User: The target is a HicB-like antitoxin of toxin-antitoxin system domain-containing protein. The site mixes nonpolar side chains with charged groups and exposed backbone, across both strands and helices. How can a binder cover the greasy parts while satisfying the polar ones?

Target sequence: MLSIYPAIFYKEDDGRYSVLFPDFDVATCGNDLNDAMNMAVECLALQLVGLKRDGDPFPVSSPVDTVDPVAYAEELGAGKPSDYFVNLISVDADEYAKLHFNKSVRKNLTIPVWLNEKALAQGINFSQVLQEALLERLGG

Starting minibinder, 71 residues: RRRIAALRRWLRVLGGSDSSAYEAIREILQEELEEEEASGVDNDEALEEAIRRLSREAPSLMVAQIRRAMQ

Predicted structure:
């Protein structure tokens, strides 16, 4: 099910965008408008996934016409913004969570030199061995 | 306690992308989280130094939001 929240896009002097969500007190940024939109979707999705994992309710979405970008920036102490707009961001947090859990992460590990040398000599795929061992340990 | 929770929330919402634009921001926040966890008390001087570093990497409104979240 889609969740929809307003986001304020502030265009910065260097052409980057700050993207702020008034309902969550989080923000992200992008190098241009397309990047900022992609980052806004990801930021909202990760915030909602986090709320679900923590057992917290989703906040009520502010109506878009109640969002005041000038007042919001001034309340942050950032002065009067000059280039901004409000857009609605939508995401299905459950679908995003499914995709996010399948992403790979980098891990830095230390193993004994003798073990490393033997593994390299045999052409061992460290990532594959680690994944298989973790899956077996976790019961699946 | 509240600052640590805010740092963890921010690292979570910035953690989905491998974008180089976020890497420096995540590193600064991660270092601040580790400092706060080690000290056990709010260290306003360390936070202000982290904010100065963030101001060089992140856009100004994003930094302003981070500052409010850490108070």

Expert: The starting design lays helix 1 across target V26 to T28 and the helix carrying L46, while binder helix 4 reaches from target E12 to L76. All structures and binding effects here are computed predictions, and none is a measurement.

User: Does R12E+L14F disrupt the binder's association with the target?

Expert: Yes, predicted association is severely disrupted. In helix 1, R12 forms a salt bridge with target D54 and a hydrogen bond to the G50 backbone. Glutamate loses these and may be repelled by D54. Binder F14 only grazes target T28, where leucine packs, so either mutation could contribute.

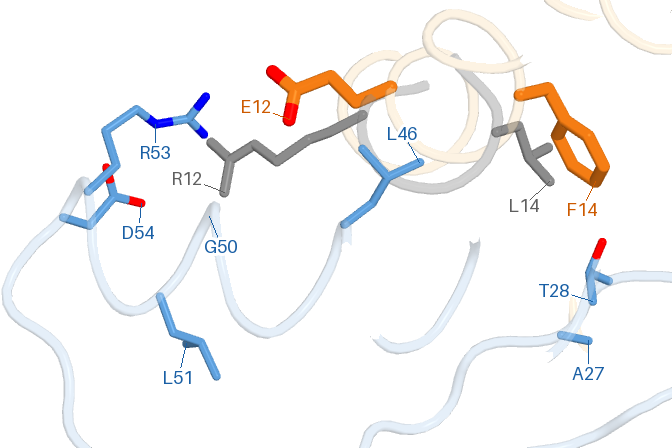
R12E+L14F near target T28, G50 and D54, with old side chains gray, new ones orange and target residues blue. The close-ups each come from a single predicted structure, whose polar contacts are dashed; some don't hold up in repeat predictions, and the text doesn't count them.

User: Would you expect M62N+Q65W to loosen the binder's hold?

Expert: Yes, the predicted hold loosens greatly. In helix 4, M62 covers target A27 to C29, and Q65 hydrogen-bonds to target Y72. The variant has no reliable placement, so I can only infer that asparagine is too polar or tryptophan too bulky here.

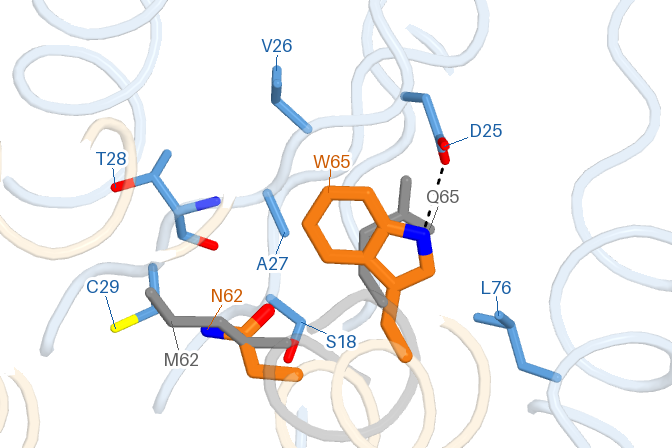
M62N+Q65W beside target S18 and D25 to C29.

User: True or false: E57S+L61Q changes binding very little.

Expert: False; predicted binding deteriorates sharply, leaving no trustworthy pose. Binder L61 sits among target Y10, L20, A73 and A78, a largely nonpolar pocket that probably suits glutamine poorly. E57, in helix 3, bonds to target R16 through its backbone, which serine could also do, though the pair does not separate their effects.

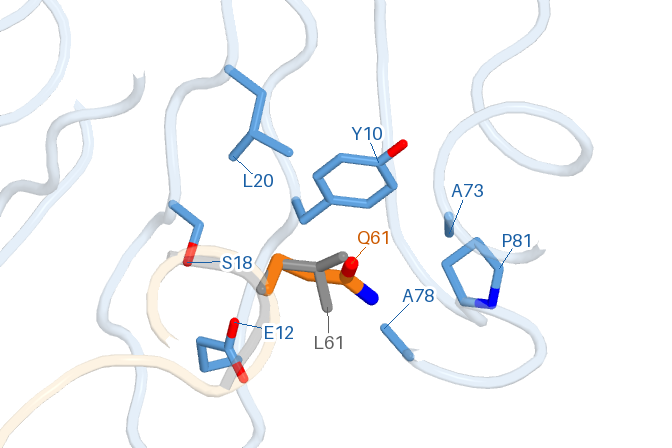
L61Q among target Y10, L20, A73 and A78.

User: Does Y22F+S60P reduce binding?

Expert: No, it increases predicted binding, and this variant becomes the parent sequence. In helix 2, F22 gives up tyrosine's hydrogen bonds to target T28 and C29 but still rests against C29 and M39. P60 replaces serine's hydrogen bonds to target E12 with packing. Proline may steady the start of helix 4, and phenylalanine may be cheaper to bury, but neither mutation is tested alone.

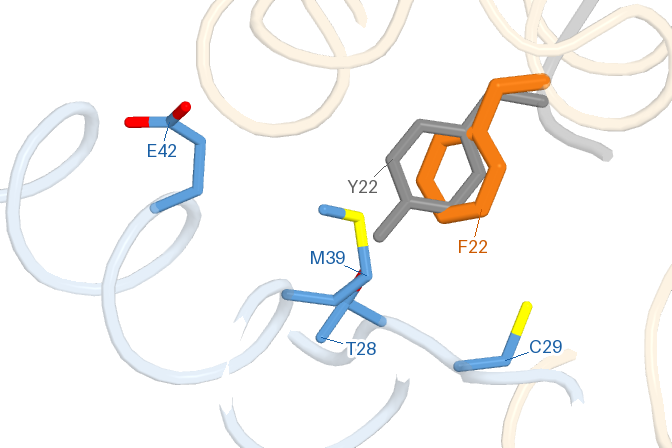
Y22F beside target T28, C29 and M39.

User: Does L61P+Q65A sacrifice binding strength?

Expert: Yes, predicted strength falls. Binder P61 still meets target Y10 and L20, but loses A73 and A78 and, lacking an amide hydrogen, the backbone bond to E12. Binder A65 cannot hydrogen-bond to target Y72 and only brushes L20 and A27. Both changes seem to leave helix 4 less well seated.

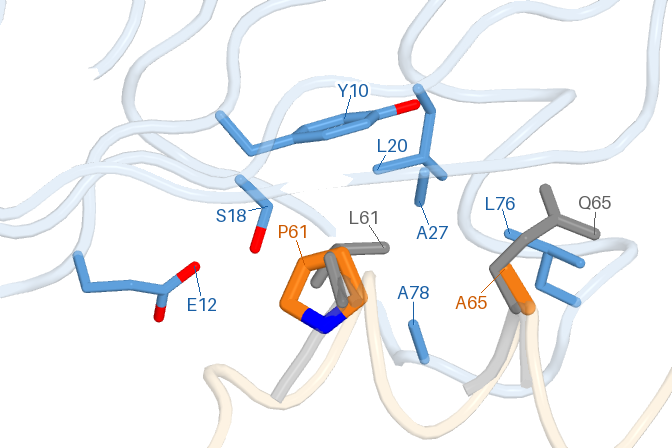
L61P+Q65A near target Y10, E12, L20 and A27.

User: Does W10L+Q65G disrupt association?

Expert: Yes, modelled association suffers badly. Binder W10 and Q65 converge on target V26 and A27 from helices 1 and 4. Leucine makes no lasting contact, while glycine gives up most of glutamine's packing and its bond to target Y72. The smaller residues probably leave this patch uncovered.

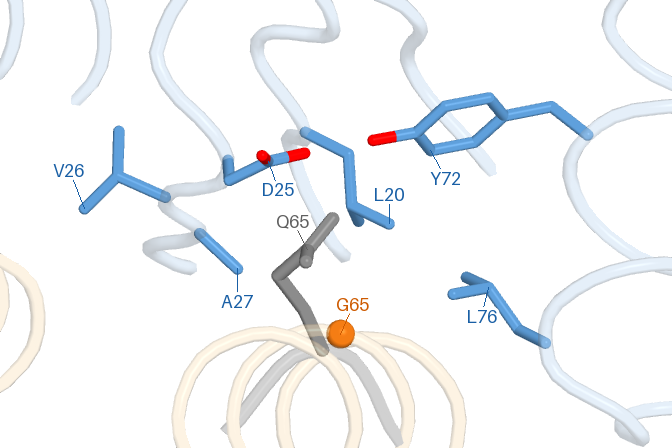
Q65G facing target L20, V26, A27 and Y72.

User: Would you expect P60R+Q65V to loosen the hold?

Expert: Yes, the computed hold is far looser, with no dependable pose. In the parent sequence, P60 lies against target E12 and Q65 bonds to target Y72. Arginine lacks proline's rigidity, and valine is short, less favorable in helices and unable to make that bond. Either could matter.

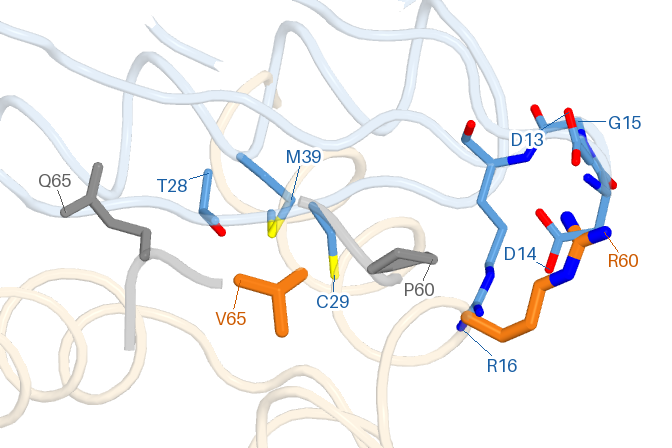
P60R+Q65V laid onto the earlier design's pose, near target D13, R16 and T28.

User: True or false: compared with the parent sequence, G16N+E57Y changes binding very little.

Expert: True, predicted binding is about the same, and the parent sequence stays. Binder loop position 16 only skims target E42 with either residue. Binder Y57 keeps the backbone hydrogen bond to target R16, which plausibly explains why such a different side chain is tolerated.

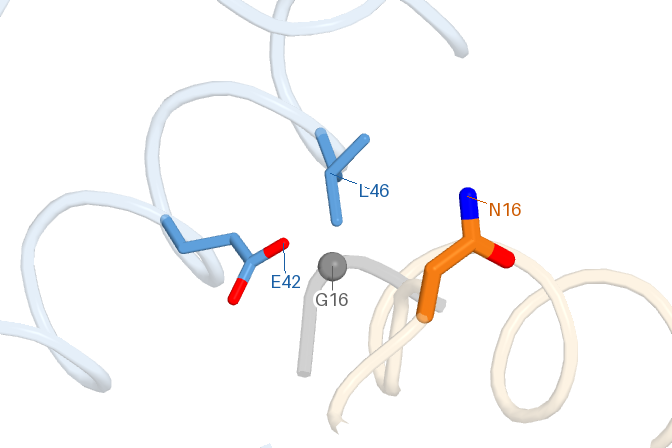
G16N near target E42 and L46.

User: Does V13I+P60S reduce binding?

Expert: Yes, it reduces predicted binding. In helix 1, V13 fits against target V26, C43 and Q47, and the larger isoleucine loses C43. Binder S60 regains its hydrogen bonds to target E12, yet packing on target T28 by binder L14 disappears. A poorer fit at 13, the loss of proline, or both may outweigh those bonds.

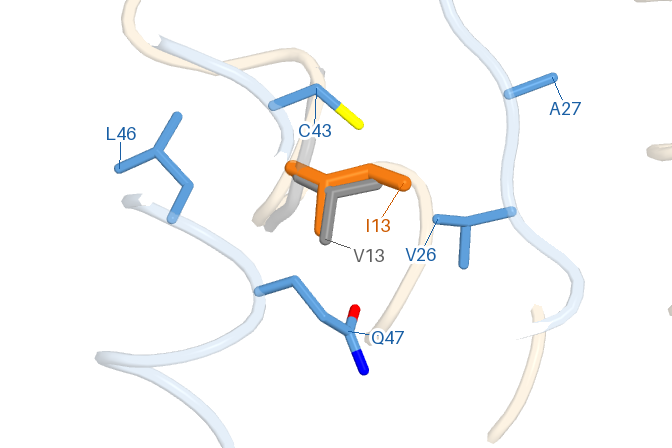
V13I among target V26, C43 and Q47.

User: Does V13L+A64M sacrifice binding strength?

Expert: Yes, modelled strength is sacrificed. Binder L13 trades target C43 for L46, while M64 in helix 4 keeps target L76 and adds G77. Both larger replacements for V13 lose C43, which suggests a space sized for valine, although each comes with another mutation.

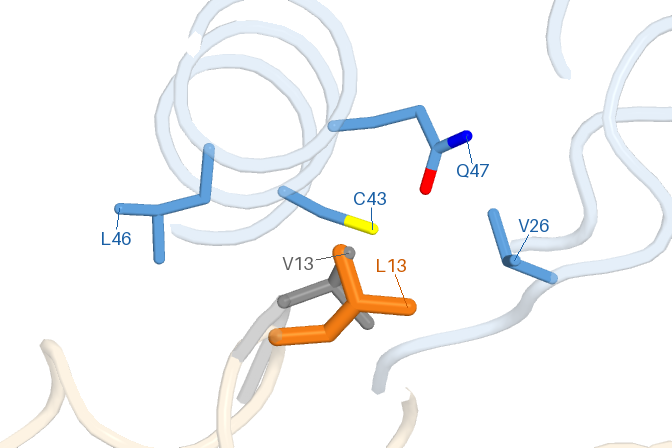
V13L among target V26, C43, L46 and Q47.

User: Does P59N+M62S disrupt association?

Expert: Yes, predicted association is heavily disrupted, and the binder's placement becomes uncertain. P59, in the loop before helix 4, nestles against target E12, R16, S18 and C29, while binder M62 covers target T28 and C29. Small polar replacements probably cover these strands poorly, and the loop may become floppier.

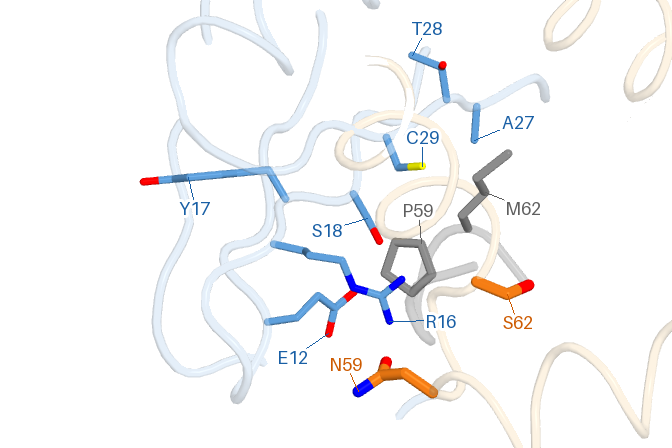
P59N+M62S laid onto the earlier design's pose, by target R16, S18, T28 and C29.

User: Would you expect R9K+R12L to loosen the hold?

Expert: Yes, it is expected to loosen greatly. Binder K9 gains a hydrogen bond to the target F24 backbone and packs against V26. However, binder L12 loses the salt bridge to target D54 and scarcely reaches L46, G50 and R53. It seems to give up a charge pair without gaining real packing.

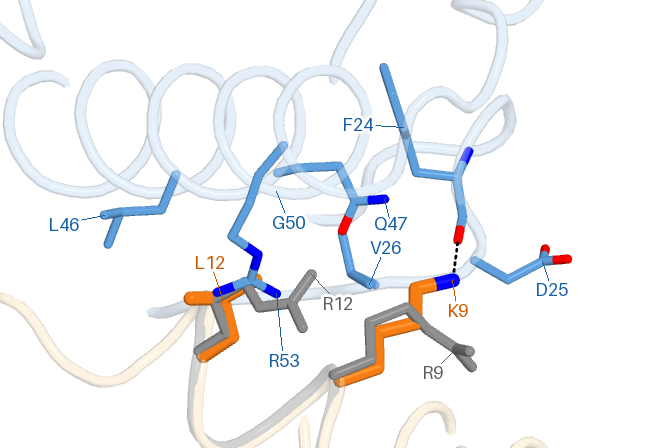
R9K+R12L near target F24, V26, L46 and G50.

User: True or false: R12F+M70L changes binding very little.

Expert: False; predicted binding improves, and this becomes the parent sequence. Binder F12 also loses the salt bridge, but lies against target L46, V49, G50 and R53. Glycine leaves a shallow hollow on a helix, which a flat ring may fill better than leucine does. Binder position 70 makes no stable contact either way, so F12 is the likelier contributor, though it is not isolated.

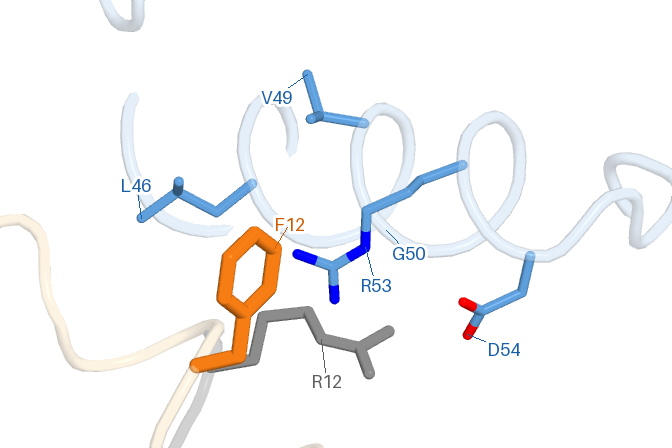
R12F against target L46, V49, G50 and R53.

User: Does L11K+S17N reduce binding?

Expert: Yes, predicted binding drops steeply. Target M39 loses its packing with both binder loop position 17 and binder F22. Position 11 of the binder has no steady target contact before or after, so any harm from lysine would be indirect, perhaps through the binder's own fold.

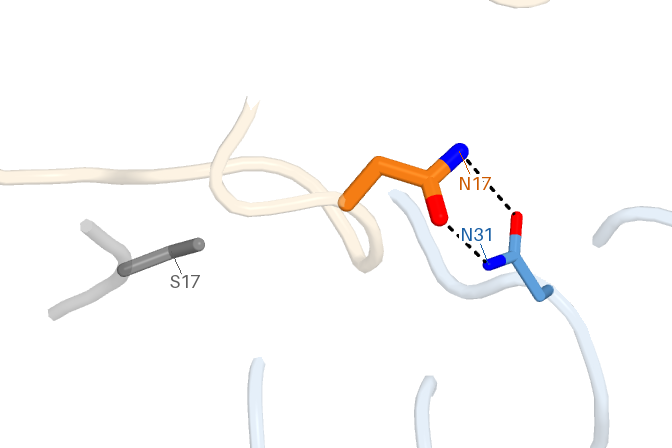
S17N near target N31, with the old binder laid onto the new pose.

User: Does W10L+L11K sacrifice binding strength?

Expert: Yes, much of the predicted strength goes. Binder L10 again fails to replace tryptophan on target V26 and A27, and K11 stays off the target. Binder F12, V13 and L14 also shed contacts, suggesting that helix 1 sits less snugly.

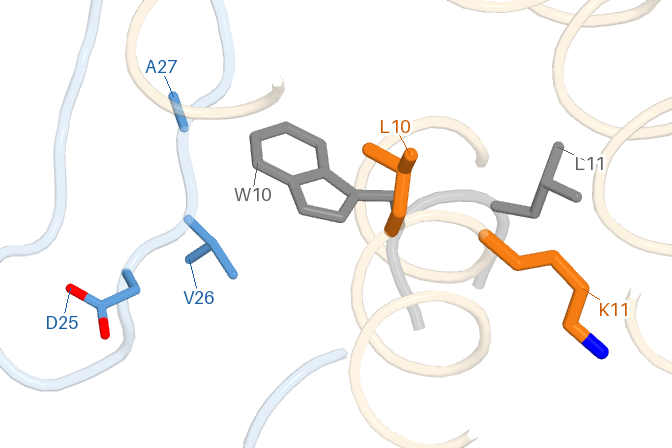
W10L+L11K near target D25, V26 and A27.

User: Does S17N+A21Q disrupt association?

Expert: No, predicted association is essentially unaffected, and the parent sequence stays. Here binder N17 keeps its contact with target M39, and Q21 in helix 2 adds a hydrogen bond to target R16 without evident benefit. This points to L11K as the likelier problem in L11K+S17N, unless Q21 is compensating.

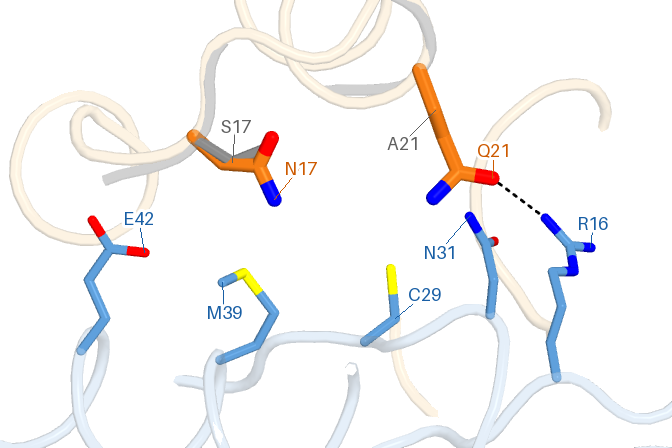
S17N+A21Q near target R16 and M39.

User: Would you expect F12Q+A58W to loosen the hold?

Expert: Yes, the modelled hold is far weaker, and no convincing pose emerges. Glutamine removes the ring lying over target L46 to R53, while tryptophan adds bulk at a binder loop position where alanine just brushes target R16. Lost packing and crowding are both plausible, but there are no new contacts to judge from.

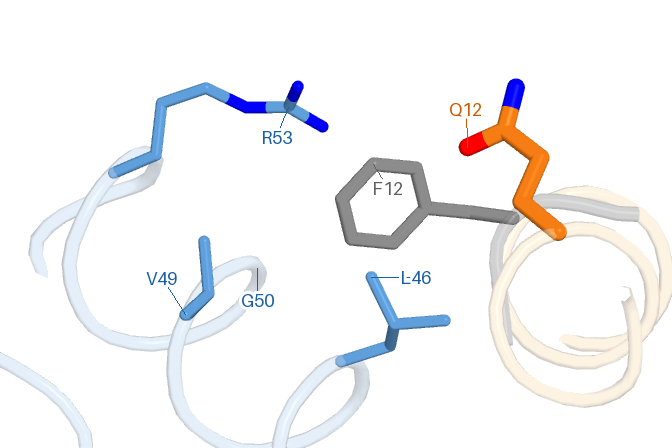
F12Q laid onto the earlier design's pose, by target L46, V49, G50 and R53.

User: Which design is best overall?

Expert: The one carrying R12F+Y22F+S60P+M70L. It is predicted to bind far better than the start, with a confidently modelled interface.

Final sequence: RRRIAALRRWLFVLGGSDSSAFEAIREILQEELEEEEASGVDNDEALEEAIRRLSREAPPLMVAQIRRALQ

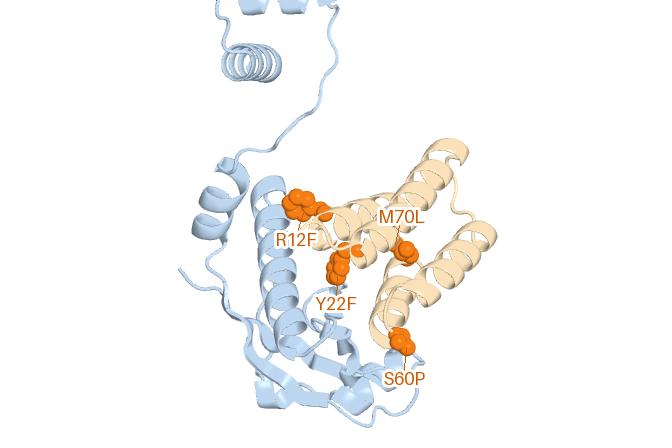
The final complex, with the target pale blue, the binder pale orange and side chains that differ from the start as orange spheres.

User: What does this target want from a binder?

Expert: The predictions favor closely fitted nonpolar side chains around a few well-placed hydrogen bonds, though the paired mutations make each assignment an inference. On binder helix 1, that means a large aromatic at 10 over target V26 and A27, a flat ring at 12 over target G50, and a compact valine at 13 beside target C43. On helix 2, F22 covers target C29 and M39.

Around the start of helix 4, they favor prolines at 59 and 60, leucine at 61 in the pocket by target Y10 and L20, and methionine at 62 across target A27 to C29. The backbones of binder 61 and 62 bond to target E12 and S18, and binder Q65 combines packing with a hydrogen bond to target Y72.

Binder positions 16, 21 and 57 look tolerant of the changes tried. The predictions argue against shrinking W10, enlarging V13, replacing Q65, putting polar residues at 59, 61 or 62, and probably placing lysine at 11. An added hydrogen bond alone is no assurance of better predicted binding.